# Designing a minibinder for a JAB1/MPN/MOV34 domain protein

The target is a JAB1/MPN/MOV34 metalloenzyme domain-containing protein.

Target sequence: MAALHGQQNVFYIPSSVEKEMSKHMFLSLPQEACGVLLGETAAGGIRISRFQPIRNVAPDPLHHFALDDAEWIRCVFSEPKLIGIFHSHPHTRPVPSVEDIQALPAFAGLLQMYLIGSPDLTVGLRSHMHLNGYQIESSKVQQDQSHHIVPSYNLLPVPLCVT

Starting binder: QKRSRRRRKEADEEERFERLLEAFESYFEYLFRQFHQGSGSEERKRAQRYIVRRLRRFAKYLRKEAEKKGFSFEVRFYLPPYGIKLYFRRR

A model of the two together, with the target as the first chain:
Amino acid sequence: MAALHGQQNVFYIPSSVEKEMSKHMFLSLPQEACGVLLGETAAGGIRISRFQPIRNVAPDPLHHFALDDAEWIRCVFSEPKLIGIFHSHPHTRPVPSVEDIQALPAFAGLLQMYLIGSPDLTVGLRSHMHLNGYQIESSKVQQDQSHHIVPSYNLLPVPLCVT
Amino acid sequence: QKRSRRRRKEADEEERFERLLEAFESYFEYLFRQFHQGSGSEERKRAQRYIVRRLRRFAKYLRKEAEKKGFSFEVRFYLPPYGIKLYFRRR
Repeated sequence: MAALHGQQNVFYIPSSVEKEMSKHMFLSLPQEACGVLLGETAAGGIRISRFQPIRNVAPDPLHHFALDDAEWIRCVFSEPKLIGIFHSHPHTRPVPSVEDIQALPAFAGLLQMYLIGSPDLTVGLRSHMHLNGYQIESSKVQQDQSHHIVPSYNLLPVPLCVT
Repeated sequence: QKRSRRRRKEADEEERFERLLEAFESYFEYLFRQFHQGSGSEERKRAQRYIVRRLRRFAKYLRKEAEKKGFSFEVRFYLPPYGIKLYFRRR
């Protein structure tokens, strides 16, 4: 039976987790906030279960992020459900920058999901986070032992469903 | 086959170390390129100091986490002109 349409992929995020991410982002402003996401794959996508905030230790945290090494390494070894990364864009839309794409090799072998959030400060005194989800994908991956193909990585938009 | 569970768990954890090292090398190469494009040698020296500091801390924490799991590694790194290479060796 041939497939009649593409596979739908959705990220499911509990409302409490989204609120924790938003809180971390607003407390970090004007610096970029970052952290990791725990969850598991399921039919139809990924179910997020927990957000772990991580300190941003970049030399210029207003414009870049870097995860604290001790916290990042601990998560890799102690969190078998580690599945995604989050960072914020304090002043731009929550879409991948060229820098975000160029840094993907750092995460593509370990993580499946990439979330980007931005504050919406134009809504007066009530601020909220615009949150977008992306699947980390390899494109043009070819296991050619003769030296031709270099894998490239991209972020493909995936709908978020708040539960 | 349960009699190899410890060996399989050890191999899984070593594979995770190797993947983390590869990912970290890729990230440090990106950072190094970013800061090497600066106009002055002082910016490049500052970026190099930052990267070396991160590598030393990373190696320290990697060894600590491996010891918690019951095995030891030696971690070495080299700073070629345009990148960073990491090696580890199980003891």

All structures here were modelled, and every statement about binding is a prediction computed from a modelled interface rather than a measurement.

## Both binder helices

The first variant changed binder Leu20 to Phe and Tyr61 to Trp. Leu20, in the first helix, had rested against target Val76 and Leu110, while Tyr61, in the second, lay over target Asp69 and Ala70. With these swapped in, the design ended up a weaker predicted binder than the start. No reliable pose emerged, so the new contacts were unknown. Both side chains grew, and either may have crowded its site.

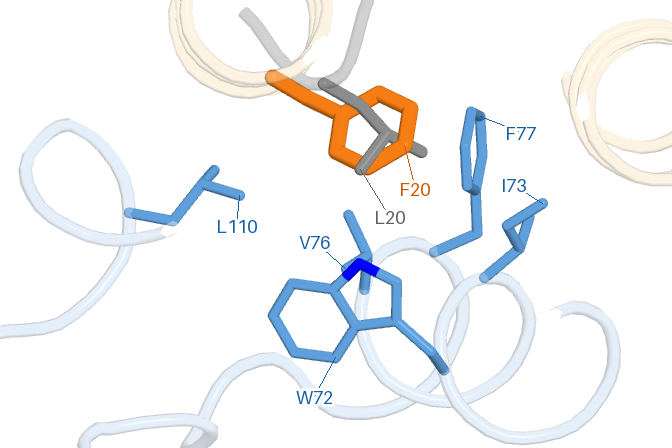
Leu20 to Phe near target Trp72, Ile73, Val76, Phe77 and Leu110, with the old side chain gray, the new one orange and target residues blue. Only one of the repeated predictions is pictured each time, with dashes for its possible hydrogen bonds; the description keeps to bonds found in a majority of the models.

The next variant made Tyr30 to Thr and Leu62 to Asn. Tyr30 had hydrogen-bonded to target Glu99 and touched Gln102 and Ala103, and Leu62 had leaned on target Phe77. Predicted binding went down, again without a trustworthy pose. Threonine has much less reach than tyrosine, and polar asparagine is a poorer partner than leucine for an aromatic ring, so either could have been responsible.

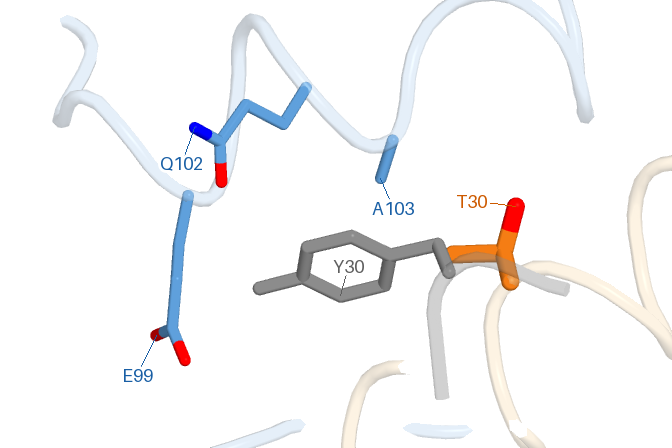
Tyr30 to Thr, laid onto the earlier pose, beside target Glu99, Gln102 and Ala103.

Arg54 to Leu came with Leu62 to Lys. Arg54 had formed a salt bridge with target Asp69 and a hydrogen bond to the backbone of target Leu67, while Leu62 met Phe77. The verdict was probably a much worse binder. The model could not place it with confidence, but leucine can make neither of arginine's polar interactions, and lysine would bring a charge to a hydrophobic contact. The starting design remained the best design so far.

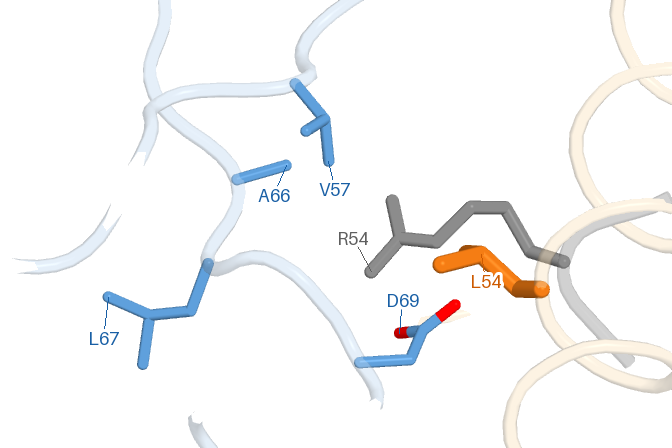
Arg54 to Leu, laid onto the earlier pose, near target Val57, Ala66, Leu67 and Asp69.

## The first helix and beyond

Two mutations in the first helix followed, Arg16 to Leu and Phe24 to Tyr. Arg16 had no consistent partner, and Phe24 sat against target Trp72. The binder came out stronger in the prediction, and both mutations were carried forward. Leu16 reached target Val76 and Phe77. Tyr24 kept the Trp72 contact and added a hydrogen bond to target Asp69, although binder Glu65 lost touch with target Ile73. The gain plausibly came from covering more hydrophobic surface, from giving the ring a hydroxyl near a carboxylate, or from both.

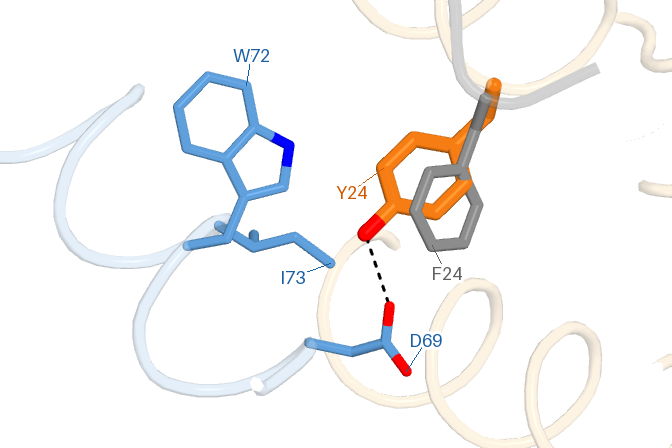
Phe24 to Tyr with target Asp69, Trp72 and Ile73.

The next variant combined Leu16 to Lys, Ala23 to Gly and Gln34 to Arg. Leu16 had covered target Val76 and Phe77, Ala23 now touched target Ala106, and Gln34 only grazed target His64, Glu99 and Gln102. Predicted binding went up, making this the best design so far.

Lys16 stayed against Phe77 and hydrogen-bonded to the backbone of Val76. Lysine may suit this spot because its carbon chain can lie along a ring while its amine reaches a carbonyl near the end of a helix. Gly23 just brushed target Pro105 and Ala106, and Arg34 met His64. Binder Leu20 traded Val76 for target Trp72 and Leu110, hinting that the helix had settled differently. No single mutation could be credited.

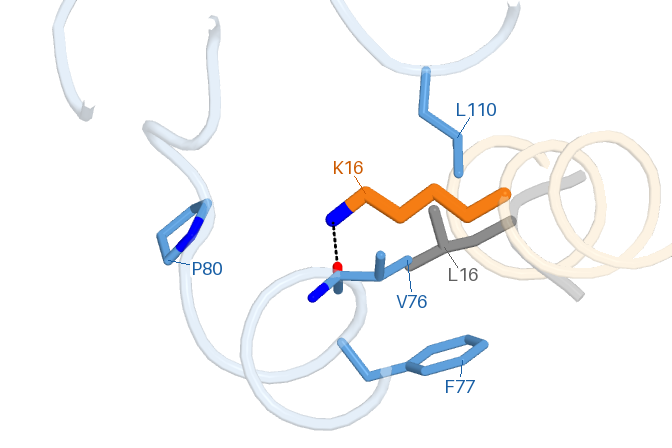
Leu16 to Lys near target Val76, Phe77, Pro80 and Leu110.

Glu13 to Tyr was paired with Arg19 to Tyr. Glu13 had skimmed target Phe77, while Arg19 touched target Leu110 and hydrogen-bonded to the backbone of Gly109. This was probably a neutral change for binding, and it was not kept. Tyr13 was still only marginally in contact, Tyr19 lay against Gly109 and Leu110 without the hydrogen bond, and binder Leu20 regained Val76. That hydrogen bond seemed dispensable, or else the added packing made up for it.

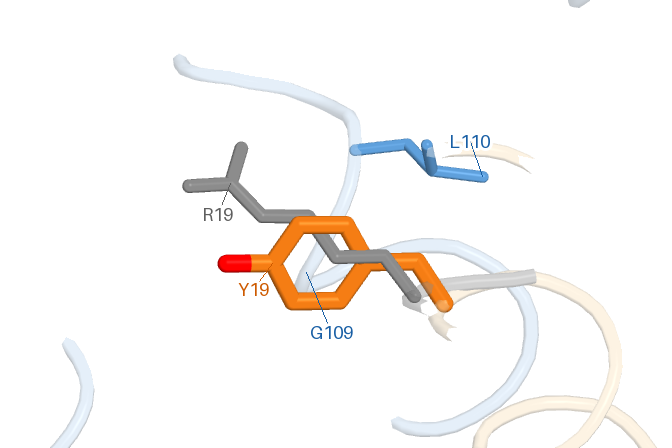
Arg19 to Tyr beside target Gly109 and Leu110.

Then came Ser26 to His and Tyr30 to Leu. Ser26 had touched target Pro105, and Tyr30 by now contacted only target Gln102 and Ala103. Swapping in this pair gave a stronger predicted binder, which became the best design so far.

His26 hydrogen-bonded to the backbone of Gln102 and nestled against Ala103 and Pro105, while Leu30 preserved the tyrosine's contacts. Histidine probably bridged a gap too wide for serine, and leucine apparently offered enough hydrophobic surface without a ring. Changes elsewhere may also have mattered. Binder Tyr50 gained a hydrogen bond to the backbone of target Val57, and Leu20 returned to Val76. Binder Tyr27 left target Ala106, and Arg19 exchanged its hydrogen bond to Gly109 for simple contact.

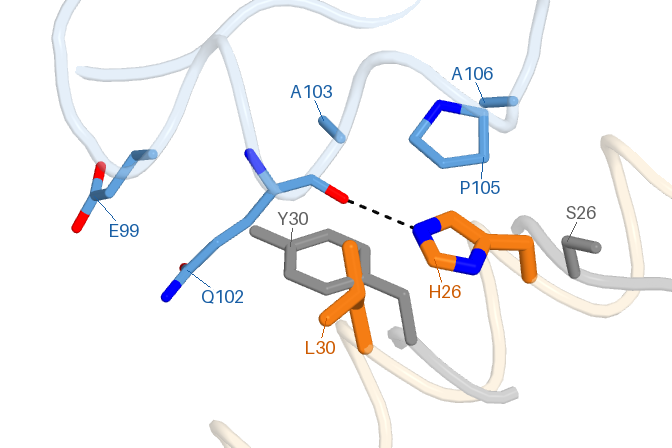
Tyr30 to Leu and Ser26 to His with target Glu99, Gln102, Ala103, Pro105 and Ala106.

The next variant carried Gln1 to Met, at the binder's tip, and Val52 to Arg, in the second helix. Neither original residue had a regular partner on the target. Predicted binding stayed put, and the pair was dropped. The replacements made no lasting contact either, which likely explained the result.

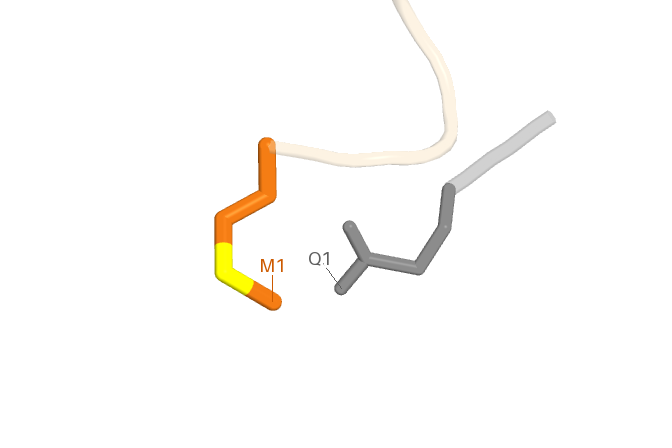
Gln1 to Met, with the old binder laid onto the new pose and no target residue close enough to draw.

Arg19 to Leu was tried with Gly70 to Asp, in a loop, and Leu86 to Val, in a strand. Only Arg19 had engaged the target, at Gly109 and Leu110. Binding was probably unchanged, so none was kept. Leu19 met the same residues, and the other mutations stayed out of contact. Binder His26 picked up target Ala106 while Leu20 lost Val76. Since arginine, tyrosine and leucine had all served at position 19, it appeared to need some bulk but no particular charge.

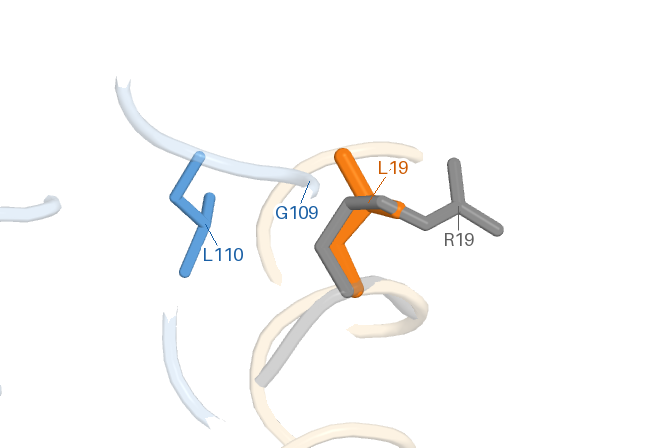
Arg19 to Leu beside target Gly109 and Leu110.

## Around the target's Val57 loop and Phe77

The next mutations were Glu13 to Val, Tyr50 to Gly and Lys69 to Phe. Binder Glu13 and Lys69 had both grazed target Phe77, while Tyr50 rested on target Pro59 and hydrogen-bonded to the Val57 backbone. The design ended up a much weaker predicted binder.

Val13 and Phe69 both made fuller contact with Phe77, and the second helix gained contacts with target Ile73 and Asp69. Gly50, however, no longer held the target. Binder Arg54 also left Val57, and Arg57 lost its salt bridge to target Asp68 and its packing against Asp69. Losing the tyrosine was the likeliest cause, especially as glycine tends to loosen a helix.

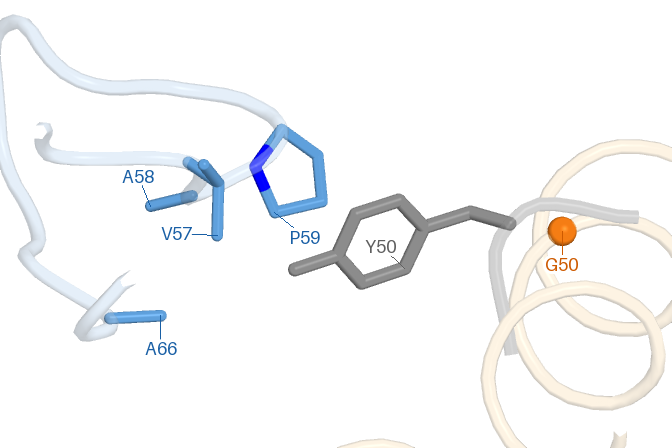
Tyr50 to Gly near target Val57, Ala58, Pro59 and Ala66.

Another variant made Tyr50 to Arg and Glu65 to Gln. Tyr50 had held target Val57 and Pro59, and Glu65 lay against target Phe77. Predicted binding went down sharply. Gln65 kept its contact, but Arg50 found no stable partner, and Arg54 again came away from Val57. Binder Lys16 lost its hydrogen bond to Val76 and Leu20 its contact there, despite gains by binder Phe58 and Tyr61. A long, flexible side chain apparently could not replace a ring against proline.

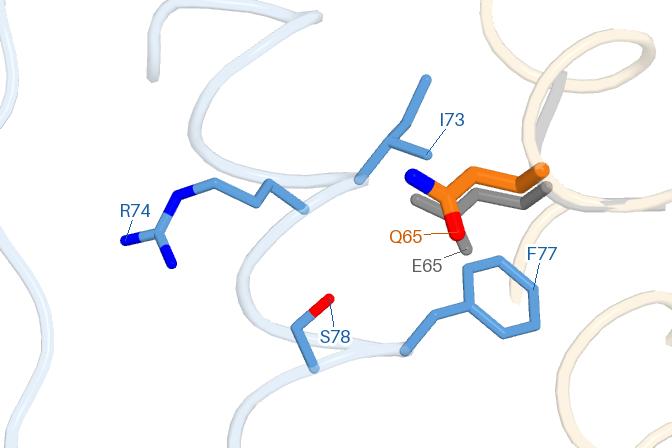
Glu65 to Gln near target Ile73, Arg74, Phe77 and Ser78.

Leu20 to Met, His26 to Leu and Tyr50 to Phe were made together. Leu20 had sat among target Trp72, Ile73, Val76, Phe77 and Leu110. His26 and Tyr50 had hydrogen-bonded to the target backbone at Gln102 and Val57, respectively. The result was probably a much worse binder, leaving the best design so far unchanged.

Met20 lost Trp72 and Ile73, Leu26 touched only target Pro105 and Pro151, and Phe50 kept Pro59 but had no hydroxyl for Val57. Both backbone hydrogen bonds were gone, and binder Tyr24 switched its own from Asp69 to Trp72. Any of these could have hurt. Still, every replacement of Tyr50 had lost the Val57 bond and fared much worse, suggesting a role for the hydroxyl, although none was tested alone.

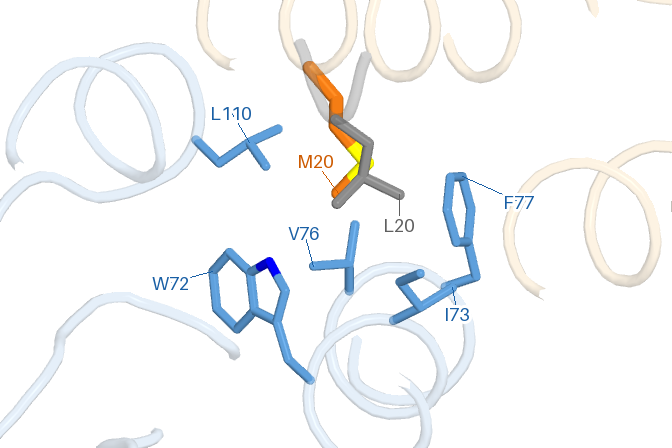
Leu20 to Met among target Trp72, Ile73, Val76, Phe77 and Leu110.

## Near target Pro59, Leu110 and Asp69

Phe35 to Leu was combined with Lys69 to Phe. Phe35 had touched target Pro59, and binder Lys69 skimmed target Phe77. This version was predicted to bind just like the best design so far and was set aside. Leu35 retained Pro59, Phe69 settled against Phe77, and binder Phe58 reached target Ile73. Position 35 seemed not to need a ring, and Phe69 now looked an unlikely cause of the large drop seen alongside Gly50.

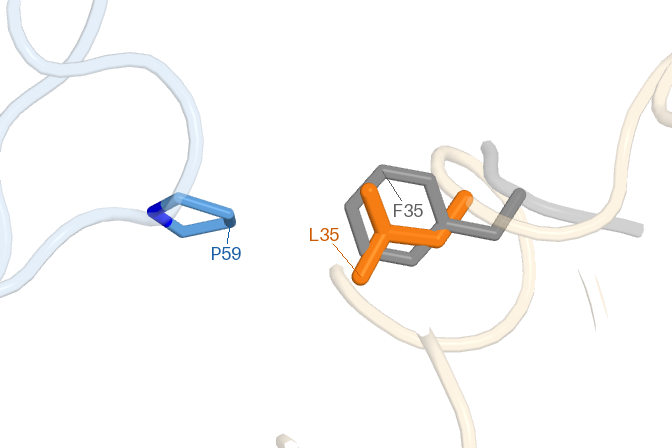
Phe35 to Leu beside target Pro59.

Lys69 to Phe was also paired with Arg19 to Leu, replacing a faint contact with target Phe77 and a firmer one with target Gly109 and Leu110. Predicted binding held level, and neither was adopted. Leu19 kept arginine's partners, while Phe69 met Phe77 and Phe58 again reached Ile73. The contacts did not explain why this extra packing brought no benefit.

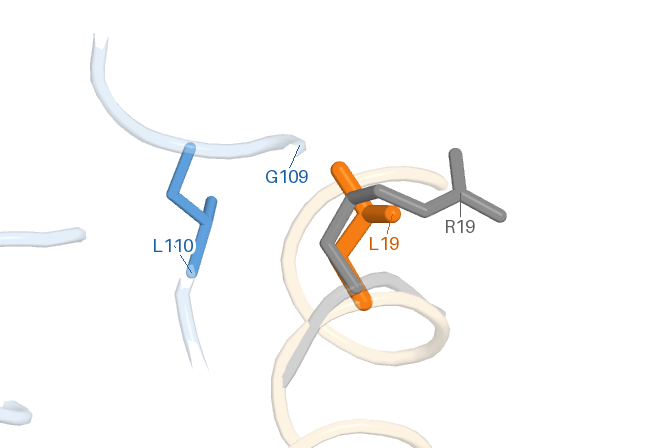
Arg19 to Leu with target Gly109 and Leu110.

Another variant joined Arg19 to Tyr, Arg54 to Phe and Glu65 to Asp. Arg19 had touched target Gly109 and Leu110, Arg54 lay against target Val57 and formed its salt bridge with Asp69, and Glu65 met target Phe77. This was probably a much worse binder, and it had no dependable pose. Tyr19 had been tolerated before, so suspicion fell on the shortened side chain at 65 and especially on Phe54, which, like Leu54 earlier, could not pair with Asp69.

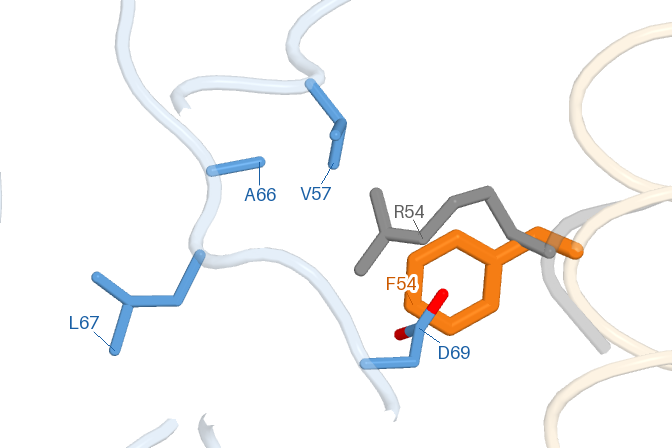
Arg54 to Phe, laid onto the earlier pose, near target Val57, Ala66, Leu67 and Asp69.

## The whole interface

The best design overall was the variant that introduced His26 and Leu30. It differed from the start by Arg16 to Lys, Ala23 to Gly, Phe24 to Tyr, Ser26 to His, Tyr30 to Leu and Gln34 to Arg. It was predicted to bind far better than the start, with a confidently modelled interface.

Final binder: QKRSRRRRKEADEEEKFERLLEGYEHYFELLFRRFHQGSGSEERKRAQRYIVRRLRRFAKYLRKEAEKKGFSFEVRFYLPPYGIKLYFRRR

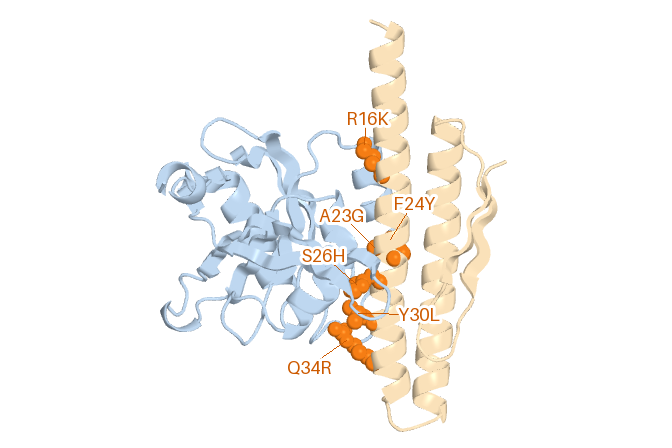
The final complex, with the target pale blue, the binder pale orange and side chains that differ from the start as orange spheres.

Although the mutations always came in groups, the predictions favored a consistent pattern. The target's hydrophobic patch of Trp72, Ile73, Val76, Phe77 and Leu110 suited a leucine at binder position 20, supported by Phe17, Tyr61, Leu62 and Glu65. The target's acidic Asp68 and Asp69 suited binder Arg57, with Arg54 and the hydroxyl of Tyr24 also engaging Asp69.

Around these, the predictions favored side chains that both pack and hydrogen-bond to the target's backbone: Lys16 at Val76, His26 at Gln102 and Tyr50 at Val57. Leucine sufficed at binder position 30, while positions 19 and 35 tolerated the substitutes tried.

They disfavored variants that replaced binder Tyr50, removed the charge of Arg54, put a polar residue at 62, or exchanged Leu20 for phenylalanine or methionine. Extra hydrophobic contact with target Phe77 from binder positions 13 and 69 brought no predicted gain.